Client: My target is a phage head-tail adapter protein, with this sequence: MRYKLFYLETEVPTGQKDQLGNDIMKKVLSATAYAGRFTEWTAEDVNLYGRDLTSSTRKMLCNRITPKQAKDAVRVKIDGKYYQIKSVKDLGRWRLLILNGYRL

My starting binder is an antibody Fv: VH: QITLKESGPTLVKPTQTLTLTCTVSGFSVTDYQVNWIRQPPGKALEWLGVISKDGLKAYNAAFMSRLTITKDNSKNQVVLTMNNMDPVDTATYYCARTSRRRHGSTLDYWGQGTLVTVSS VL: DIQMTQSPSSLSASVGDRVTITCKASQDLNNYVAWYQQKPGKAPKLLIYDTIRQETGVPDRFSGSGYGTDFTFTISSLQPEDIATYFCQQRHRSITTFGQGTKLEIK

Co-folded model of the target and the binder:
């Protein structure tokens, strides 16, 4: 199976603001684990985006997180280890997460 | 085309007040934050302060007793005022725009800088 | 306030070498780090933002990584045009802090 359980780390406002009126943010790990389905970079993707990006990242699909959760997301935790989310694409029913540094 | 340009005196005597103007084009100071940064010759960058789109300010604690940043929205200008100048304040002074990226505050566009020399 | 301790202060390397520069933040206060390149007589140029993201037009050989307090900037294969001073930067509660810089030279 090409799936793993992950916890989603998001930035949320603390309720306080700094002296410029910006929200002071904190990181919060989700209480719920989600199923992530890993997909492969295609040969076309490697040609388009290059070997450095496609060899150092992994694509993961999730349909159980909302677009807003994905927009606010910073990292995923998989098997006790954190991986930064390089980018997110909303595919309608699915959110595509591109994870930095994940192998397998 | 996005530009920032620093203008003002290039020579200031000790104890005098420095006033520098950053004139921006290609964006409005009502949409972006603008920072002042300086760099003594051959040394590291020193952040001085920032003014928000709404006119709120934050300053480097080391300078806040003698530093004021203001802006004129209609002229699209940001002004640095620094009192009681000393020869150690000799530096290139930059203005730079804060990007509107979500997870950080990066300085995506910089002026070319203006060297201010403080000497008798 | 957060201090950014950048190392090394200077570095000499050959064309084609992998170059690594580090920054350490004094506290983990939800840090995001940017990296700038500054050539002599010029203003700094943004290369990396949000710790890992390349600015538009930045060659793929430049990358960033890190979390918490430990951040790394890497040039995967040094080119002659990469001679410059490099600075890390973070912002916390609207206070910006730069590292002291790393002067990179070619052997």
């Amino acid at each position: 199976m090409r799936y793993k359980l992950f916890y989603l780390e998001t930035e949320v406002p603390t309720g306080q603001k700094d002296q410029l009126g910006n929200d002071i943010m904190k990181k919060v790990l989700s209480a719920t684990a989600y199923a992530g389905r890993f997909t492969e970079w295609t040969a076309e993707d490697v040609n388009l985006y290059g070997r450095d990006l496609t060899s150092s990242t992994r694509k993961m699909l999730c349909n159980r997180i909302t677009p807003k959760q994905a927009k606010d997301a910073v990292r995923v935790k998989i098997d006790g280890k954190y991986y930064q989310i390089k980018s997110v694409k909303d595919l309608g029913r699915w959110r595509l997460l591109i994870l930095n540094g994940y192998r397998l | 085309q996005i530009t920032l340009k620093e203008s003002g005196p290039t020579l200031v005597k000790p104890t005098q007040t420095l006033t520098l103007t950053c004139t921006v084009s290609g964006f409005s100071v009502t949409d972006y934050q603008v920072n002042w940064i300086r760099q003594p010759p051959g040394k590291a960058l020193e952040w001085l302060g920032v003014i928000s789109k709404d006119g709120l300010k934050a300053y480097n604690a080391a300078f806040m007793s003698r530093l004021t940043i203001t802006k004129d929205n209609s002229k699209n200008q940001v002004v640095l005022t620094m009192n009681n100048m000393d020869p150690v304040d000799t530096a290139t002074y930059y203005c730079a725009r804060t990007s509107r990226r979500r997870h950080g505050s990066t300085l995506d566009y910089w002026g070319q800088g203006t060297l201010v020399t403080v000497s008798s | 306030d957060i201090q950014m301790t950048q190392s090394p202060s200077s570095l000499s390397a050959s064309v084609g070498d992998r170059v690594t520069i580090t920054c350490k933040a004094s506290q983990d206060l939800n840090n995001y780090v940017a990296w700038y390149q500054q050539k002599p007589g010029k203003a700094p140029k943004l290369l990396i933002y949000d710790t890992i993201r390349q600015e538009t037009g930045v060659p793929d050989r430049f990358s960033g990584s890190g979390y918490g307090t430990d951040f790394t900037f890497t040039i995967s294969s040094l080119q002659p045009e990469d001679i410059a001073t490099y600075f890390c930067q973070q912002r916390h509660r609207s206070i910006t802090t730069f590292g002291q810089g790393t002067k990179l030279e070619i052997k």

Where does it sit?

Consultant: Across the target loop from D18 to I24 and a surface including E11, K27, K71 and K86. All structures and binding effects here come from computation, not measurement. Numbering is sequential along each chain. Binder residues carry a heavy-chain or light-chain label, and the rest are the target's.

Client: The first trial is light-chain I52V, in CDR-L2, where isoleucine rests against K86. Does it make the binder stick better?

Consultant: No, predicted binding stays roughly where it was. Valine touches Q84 and hydrogen-bonds to K86 through its backbone, so a smaller nonpolar residue seems adequate. The starting design remains the current lead.

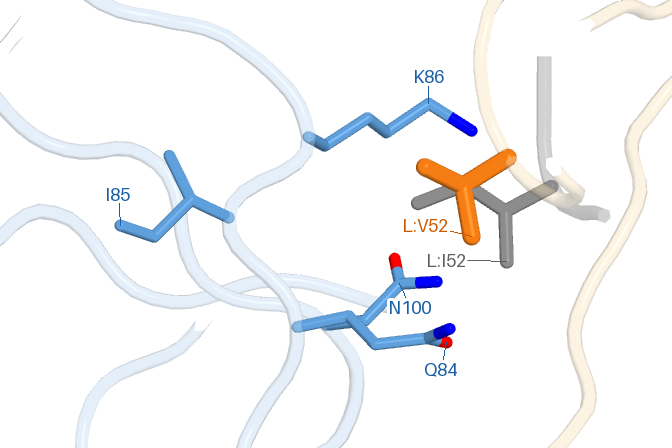
Light-chain I52V near target Q84 and K86, with the old side chain gray, the new one orange and target residues blue. These views use one predicted model apiece and draw its polar contacts as dashes; only those that persist from model to model count as bonds in the text.

Client: Heavy-chain Q33 in CDR-H1 grazes L20 and N22, while light-chain S94 in CDR-L3 hydrogen-bonds to D18 and N22 and touches L20. Could heavy-chain Q33E with light-chain S94T cost some grip?

Consultant: No, the modelled grip tightens, and both enter the current lead. Glutamate hydrogen-bonds to N22, threonine lies against D18, Q19 and L20, and the heavy-chain K57 backbone gains a bond to Q19. The loop probably fits better, though neither substitution can take sole credit.

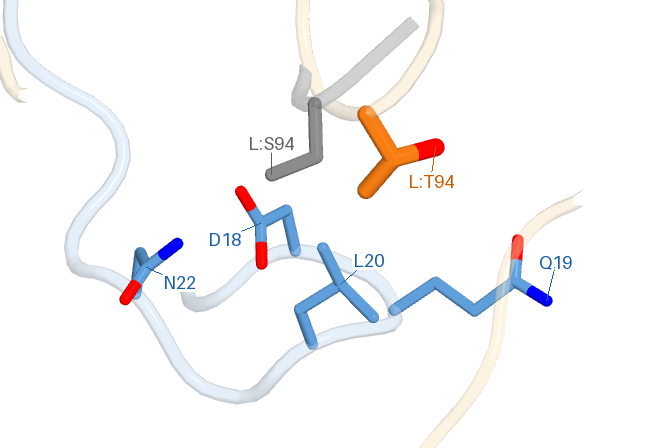
Light-chain S94T with target D18, Q19, L20 and N22.

Client: Heavy-chain L56 in CDR-H2 leans on L20. If the heavy-chain L56V variant were made, would it lose grip?

Consultant: Yes, its grip is predicted to loosen. Valine touches Q19 and L20, but light-chain Y32 loses contact with K27. The shorter side chain may seat the loop less well.

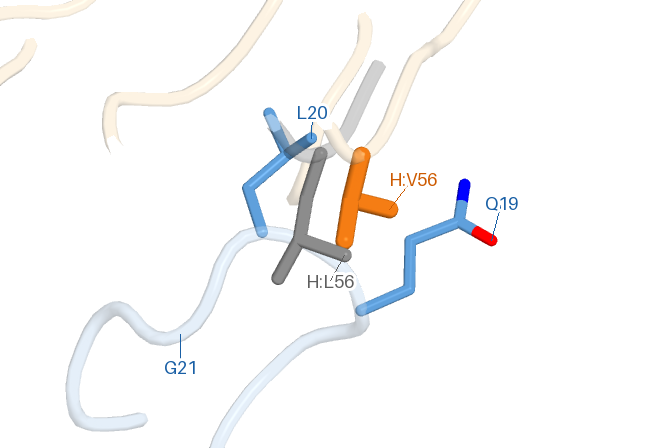
Heavy-chain L56V with target Q19, L20 and G21.

Client: Heavy-chain R102 in CDR-H3 hydrogen-bonds to the K71 backbone. Does heavy-chain R102V improve binding?

Consultant: No, computed binding is about the same. Valine rests against K71, perhaps making up for the lost bond. The current lead keeps arginine.

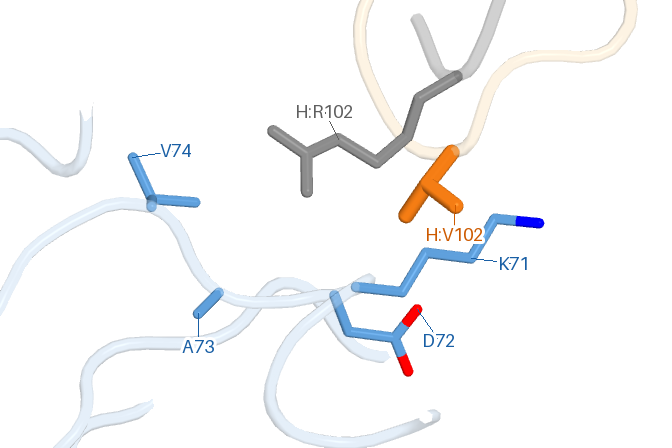
Heavy-chain R102V with target K71 and D72.

Client: Heavy-chain S52 touches L20, and light-chain R53 hydrogen-bonds to the K86 backbone. Could heavy-chain S52L with light-chain R53W weaken the hold?

Consultant: Yes, the predicted hold weakens sharply. No reliable pose emerges, so contacts cannot explain it. Either larger side chain might crowd the interface.

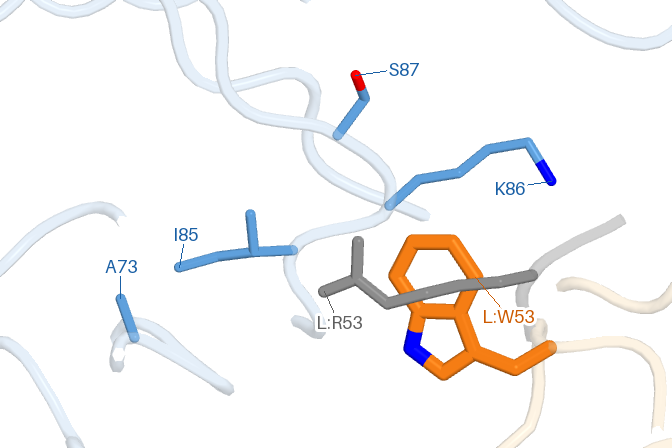
Light-chain R53W with target A73, I85 and K86.

Client: Heavy-chain A58 skims Q19 and L20, while light-chain Y32 in CDR-L1 hydrogen-bonds to E11 and lies against E11 and K27. Would a variant with heavy-chain A58S and light-chain Y32F lose grip?

Consultant: No, its expected grip stays the same, and neither is kept. Serine remains peripheral. Phenylalanine loses the hydrogen bond but keeps the ring contacts and adds V74, which may compensate.

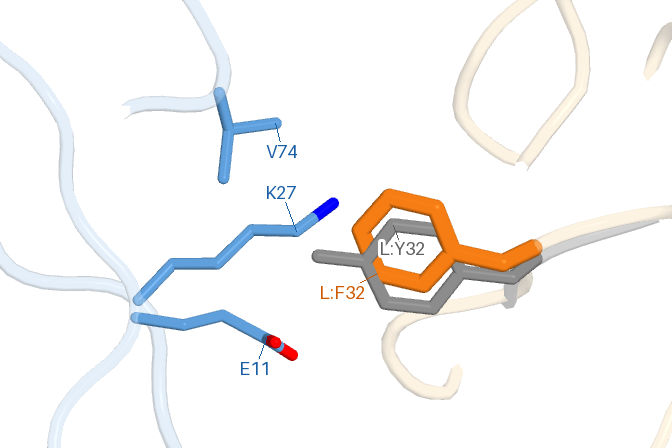
Light-chain Y32F with target E11, K27 and V74.

Client: Heavy-chain V50 in CDR-H2 sits against L20. Does heavy-chain V50K make the binder stick better?

Consultant: No, predicted binding is far worse. Lysine still reaches L20, but the heavy-chain bonds to N22 and Q19 disappear. A long, charged side chain beside that leucine probably unsettles the fit of the whole loop.

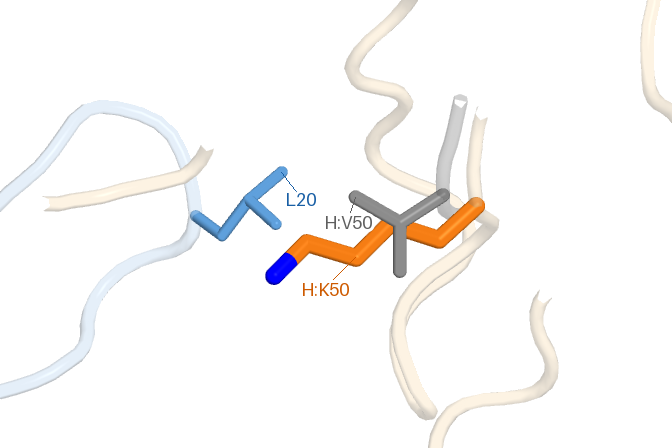
Heavy-chain V50K with target L20.

Client: Light-chain I52 now touches Q84 and K86, with a backbone hydrogen bond to the latter. Could light-chain I52D cost some grip?

Consultant: Yes, the modelled grip loosens. Aspartate forms a salt bridge with K86, and light-chain D28 another with R75, but hydrogen bonds to Q19 and E11 are lost elsewhere. Since valine was tolerated, nonpolar packing seems worth more here than charge pairing.

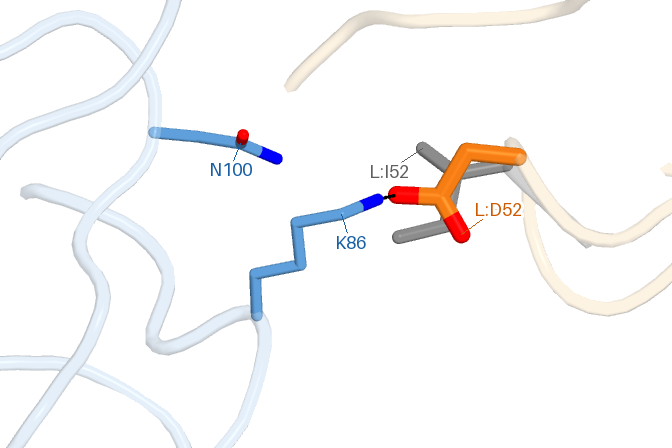
Light-chain I52D with target K86 and N100, the old binder overlaid on the new pose.

Client: If light-chain R53I were made, giving up arginine's bond to the K86 backbone, would the binder lose grip?

Consultant: No, its computed grip holds steady. Isoleucine settles against K86, and the light-chain D50 backbone bonds to Q84 in place of light-chain G66. These exchanges apparently balance, and arginine stays.

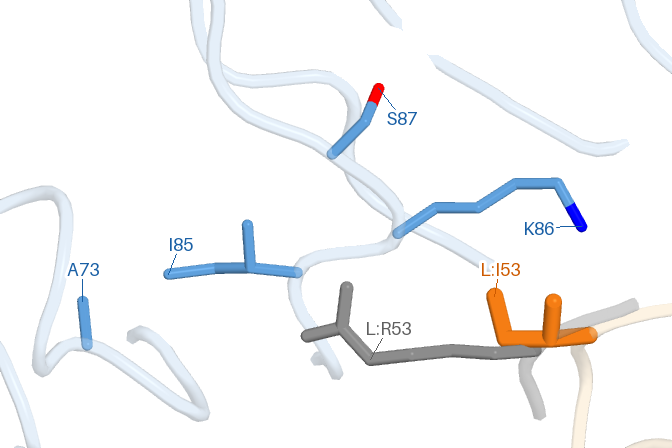
Light-chain R53I with target I85 and K86.

Client: Heavy-chain E33 hydrogen-bonds to N22, and heavy-chain L56 touches L20. Do heavy-chain E33V and L56F together improve binding?

Consultant: No, they make predicted binding worse. The pose shifts, with valine on L20 and phenylalanine on Q19 and L20. Light-chain R91 gains a salt bridge with D18, but the lost bonds to N22, Q19 and K71 probably outweigh it.

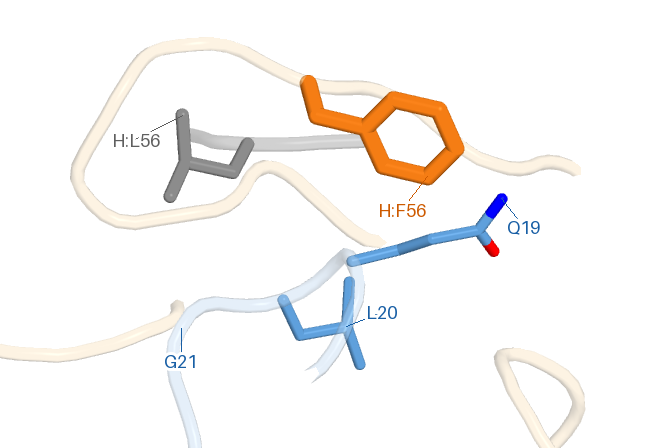
Heavy-chain L56F with target Q19, L20 and G21.

Client: Could heavy-chain E33V alone, removing that N22 bond, cost grip?

Consultant: Yes, the modelled grip loosens greatly. Valine finds no lasting contact, suggesting that glutamate's bond matters. The loss is larger than with the pair, so phenylalanine may have cushioned it there.

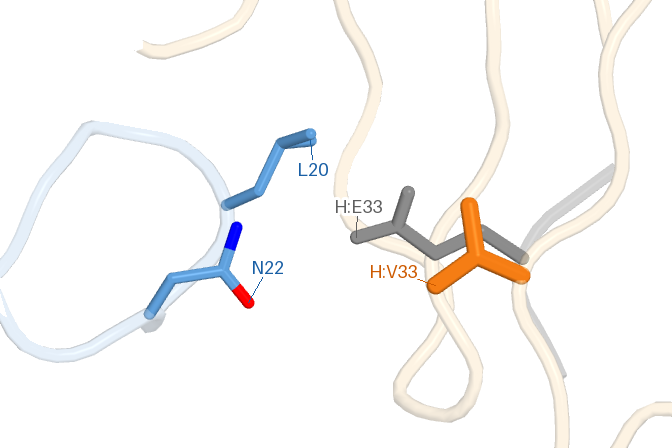
Heavy-chain E33V with target L20 and N22.

Client: Light-chain T51 in CDR-L2 only brushes Q84. Would a light-chain T51S variant lose grip?

Consultant: No, its grip is predicted to tighten, and it becomes the current lead. Serine hydrogen-bonds to Q84, light-chain N31 and Y32 gain bonds to K27, and light-chain I52 reaches N100. Dropping the methyl group may let the hydroxyl and nearby loops settle into place.

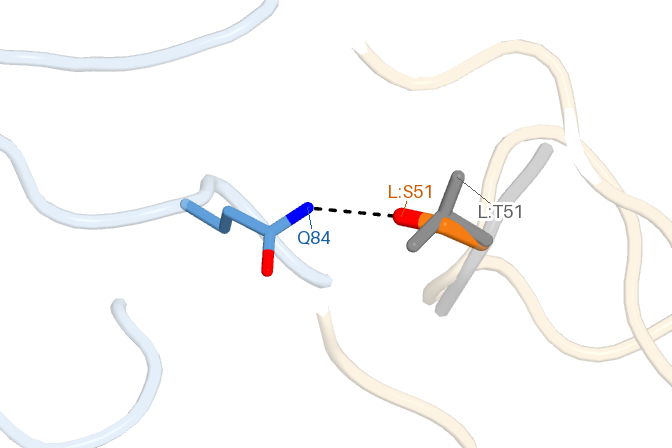
Light-chain T51S with target Q84.

Client: Heavy-chain S52 touches L20, and heavy-chain R102 now bonds to the K71 and A73 backbones. Do heavy-chain S52T and R102E help the binder stick?

Consultant: No, computed binding is much worse. Threonine still touches L20, while glutamate forms a salt bridge with K71 but sits near the negative D72. Bonds to N22, Q19 and Q84 vanish. Charge repulsion, crowding at L20 or both could be responsible.

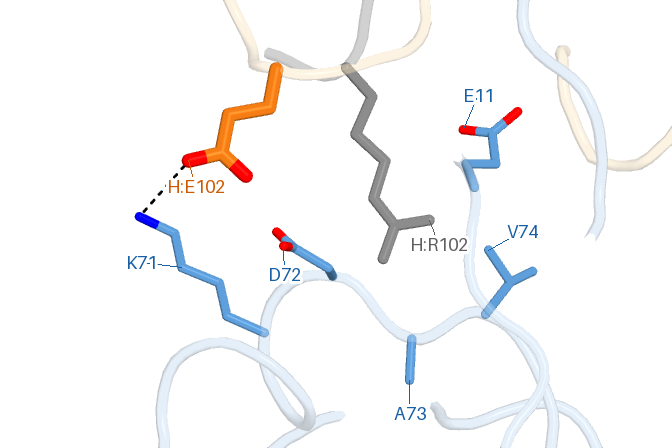
Heavy-chain R102E with target E11, K71, D72 and A73.

Client: Light-chain N30 in CDR-L1 rests against K27. Could light-chain N30Q weaken the hold?

Consultant: No, the predicted hold strengthens, so this substitution joins the current lead. Glutamine hydrogen-bonds to K27, probably because its extra carbon brings the amide within easier reach.

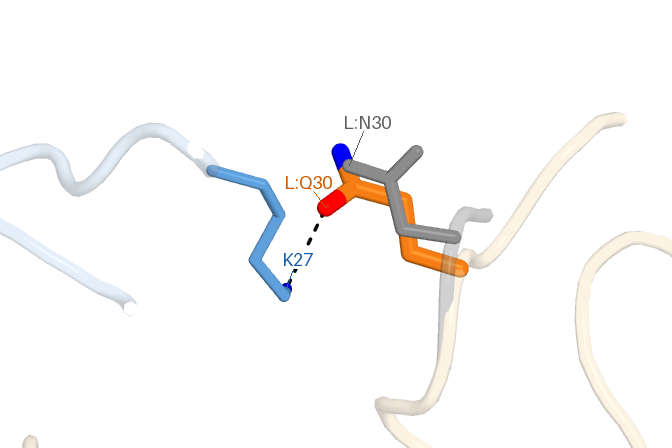
Light-chain N30Q with target K27.

Client: Light-chain R53 now bonds to the backbones of A73, I85 and K86. If light-chain R53K were made, would grip suffer?

Consultant: No, the expected grip is about the same. Lysine keeps only the I85 bond, so the full set seems dispensable. The current lead is unchanged.

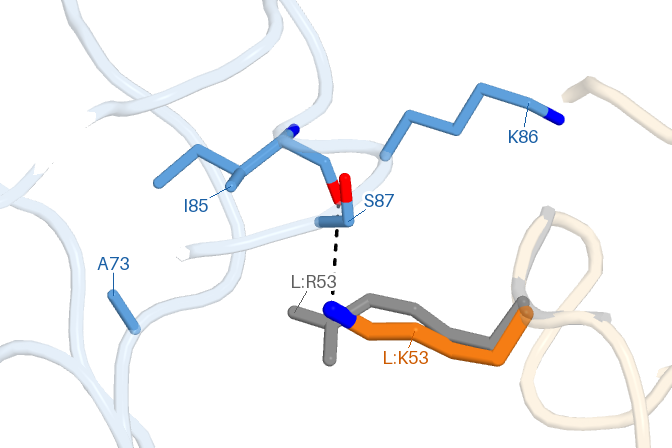
Light-chain R53K with target A73, I85 and K86.

Client: Light-chain S51Y replaces the serine bonded to Q84, and light-chain R53F replaces that backbone-binding arginine. Does the pair bind better?

Consultant: No, modelled binding is far worse. Tyrosine scarcely meets K27 or Q84, phenylalanine lies against K86, and three CDR-L1 side chains lose their bonds to K27. Bulk in serine's place is a plausible cause, but this trial doesn't separate the two.

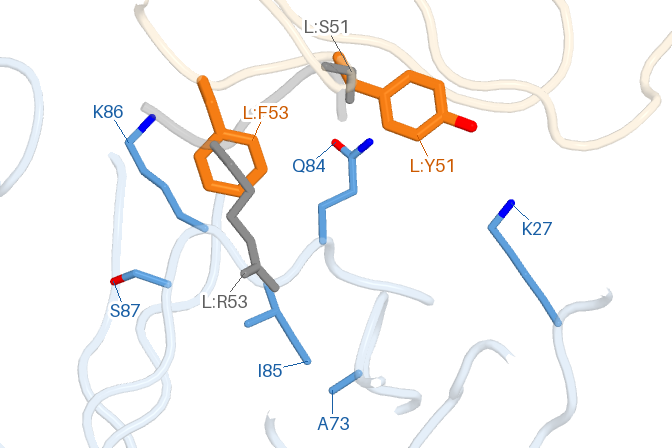
Light-chain S51Y and R53F with target K27, Q84 and K86.

Client: Light-chain T94 lies against D18, Q19 and L20. Could light-chain T94D cost some grip?

Consultant: No, the predicted grip stays as before, and threonine is retained. Aspartate touches Q19 and L20 and hydrogen-bonds to Q19 while heavy-chain K57 loses its own bond there, apparently an even trade.

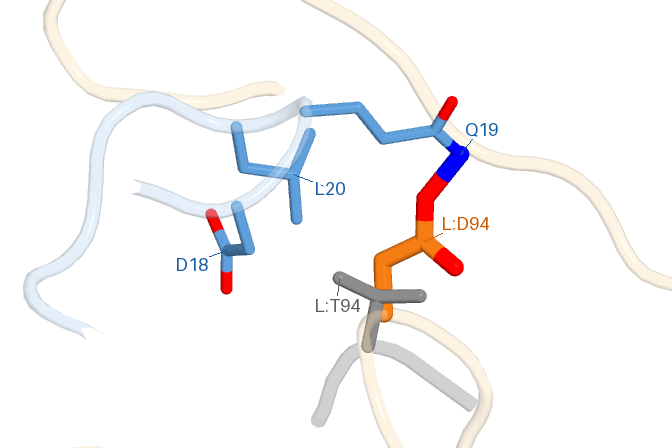
Light-chain T94D with target D18, Q19 and L20.

Client: Light-chain I52 touches Q84, K86 and N100, and light-chain R93 in CDR-L3 leans on I24. Would a variant with light-chain I52H and R93M lose grip?

Consultant: Yes, its computed grip loosens severely. Histidine touches K86 and bonds to the I85 backbone, while light-chain R53 loses its bonds to both. Methionine leaves I24 and only grazes D18. Lost packing at either position could explain it.

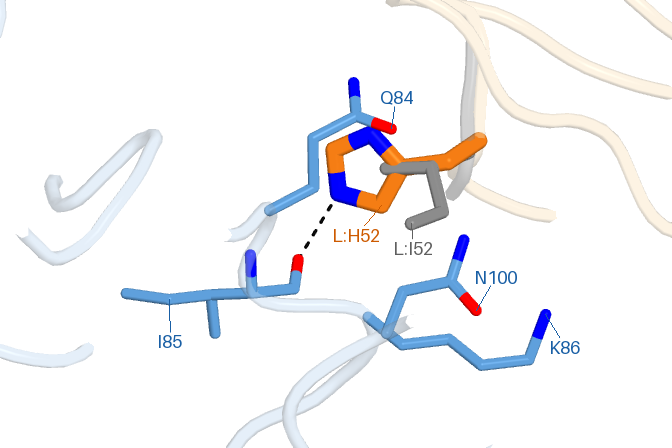
Light-chain I52H with target Q84, I85, K86 and N100.

Client: Which design comes out best overall?

Consultant: The one carrying heavy-chain Q33E and light-chain N30Q, T51S and S94T. It is predicted to bind far better than the start, with a confidently modelled interface. Its sequence is: VH: QITLKESGPTLVKPTQTLTLTCTVSGFSVTDYEVNWIRQPPGKALEWLGVISKDGLKAYNAAFMSRLTITKDNSKNQVVLTMNNMDPVDTATYYCARTSRRRHGSTLDYWGQGTLVTVSS VL: DIQMTQSPSSLSASVGDRVTITCKASQDLQNYVAWYQQKPGKAPKLLIYDSIRQETGVPDRFSGSGYGTDFTFTISSLQPEDIATYFCQQRHRTITTFGQGTKLEIK

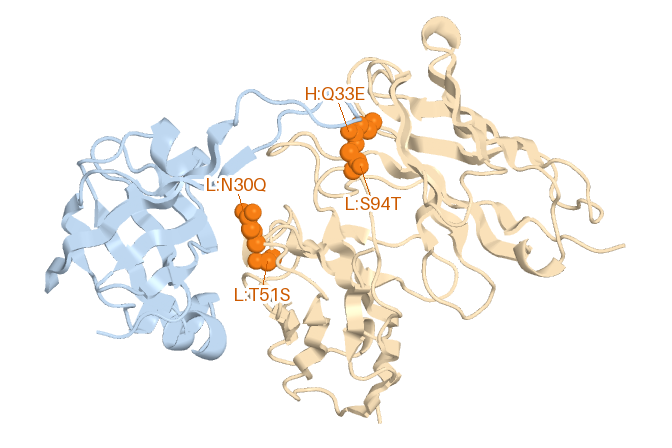
The final complex, with the target pale blue, the binder pale orange and side chains that differ from the start as orange spheres.

Client: So what does this target want from a binder?

Consultant: At the target loop, the predictions favor uncharged packing around L20 from heavy-chain V50, S52 and L56, with heavy-chain E33 hydrogen-bonding to N22. Elsewhere they favor polar partners for K27 at light-chain Q30, N31 and Y32, a small hydroxyl at light-chain S51 for Q84, and a nonpolar side chain at light-chain 52. There is some freedom: light-chain 53 accepts isoleucine or lysine, light-chain 94 aspartate, and heavy-chain 102 valine.

They disfavor lysine at heavy-chain 50, valine at heavy-chain 33 or 56, and aspartate at light-chain 52, despite its salt bridge. Larger residues at heavy-chain 52, aromatics at light-chain 51 to 53, methionine at light-chain 93 and glutamate at heavy-chain 102 are also suspect, though those appear only in paired substitutions.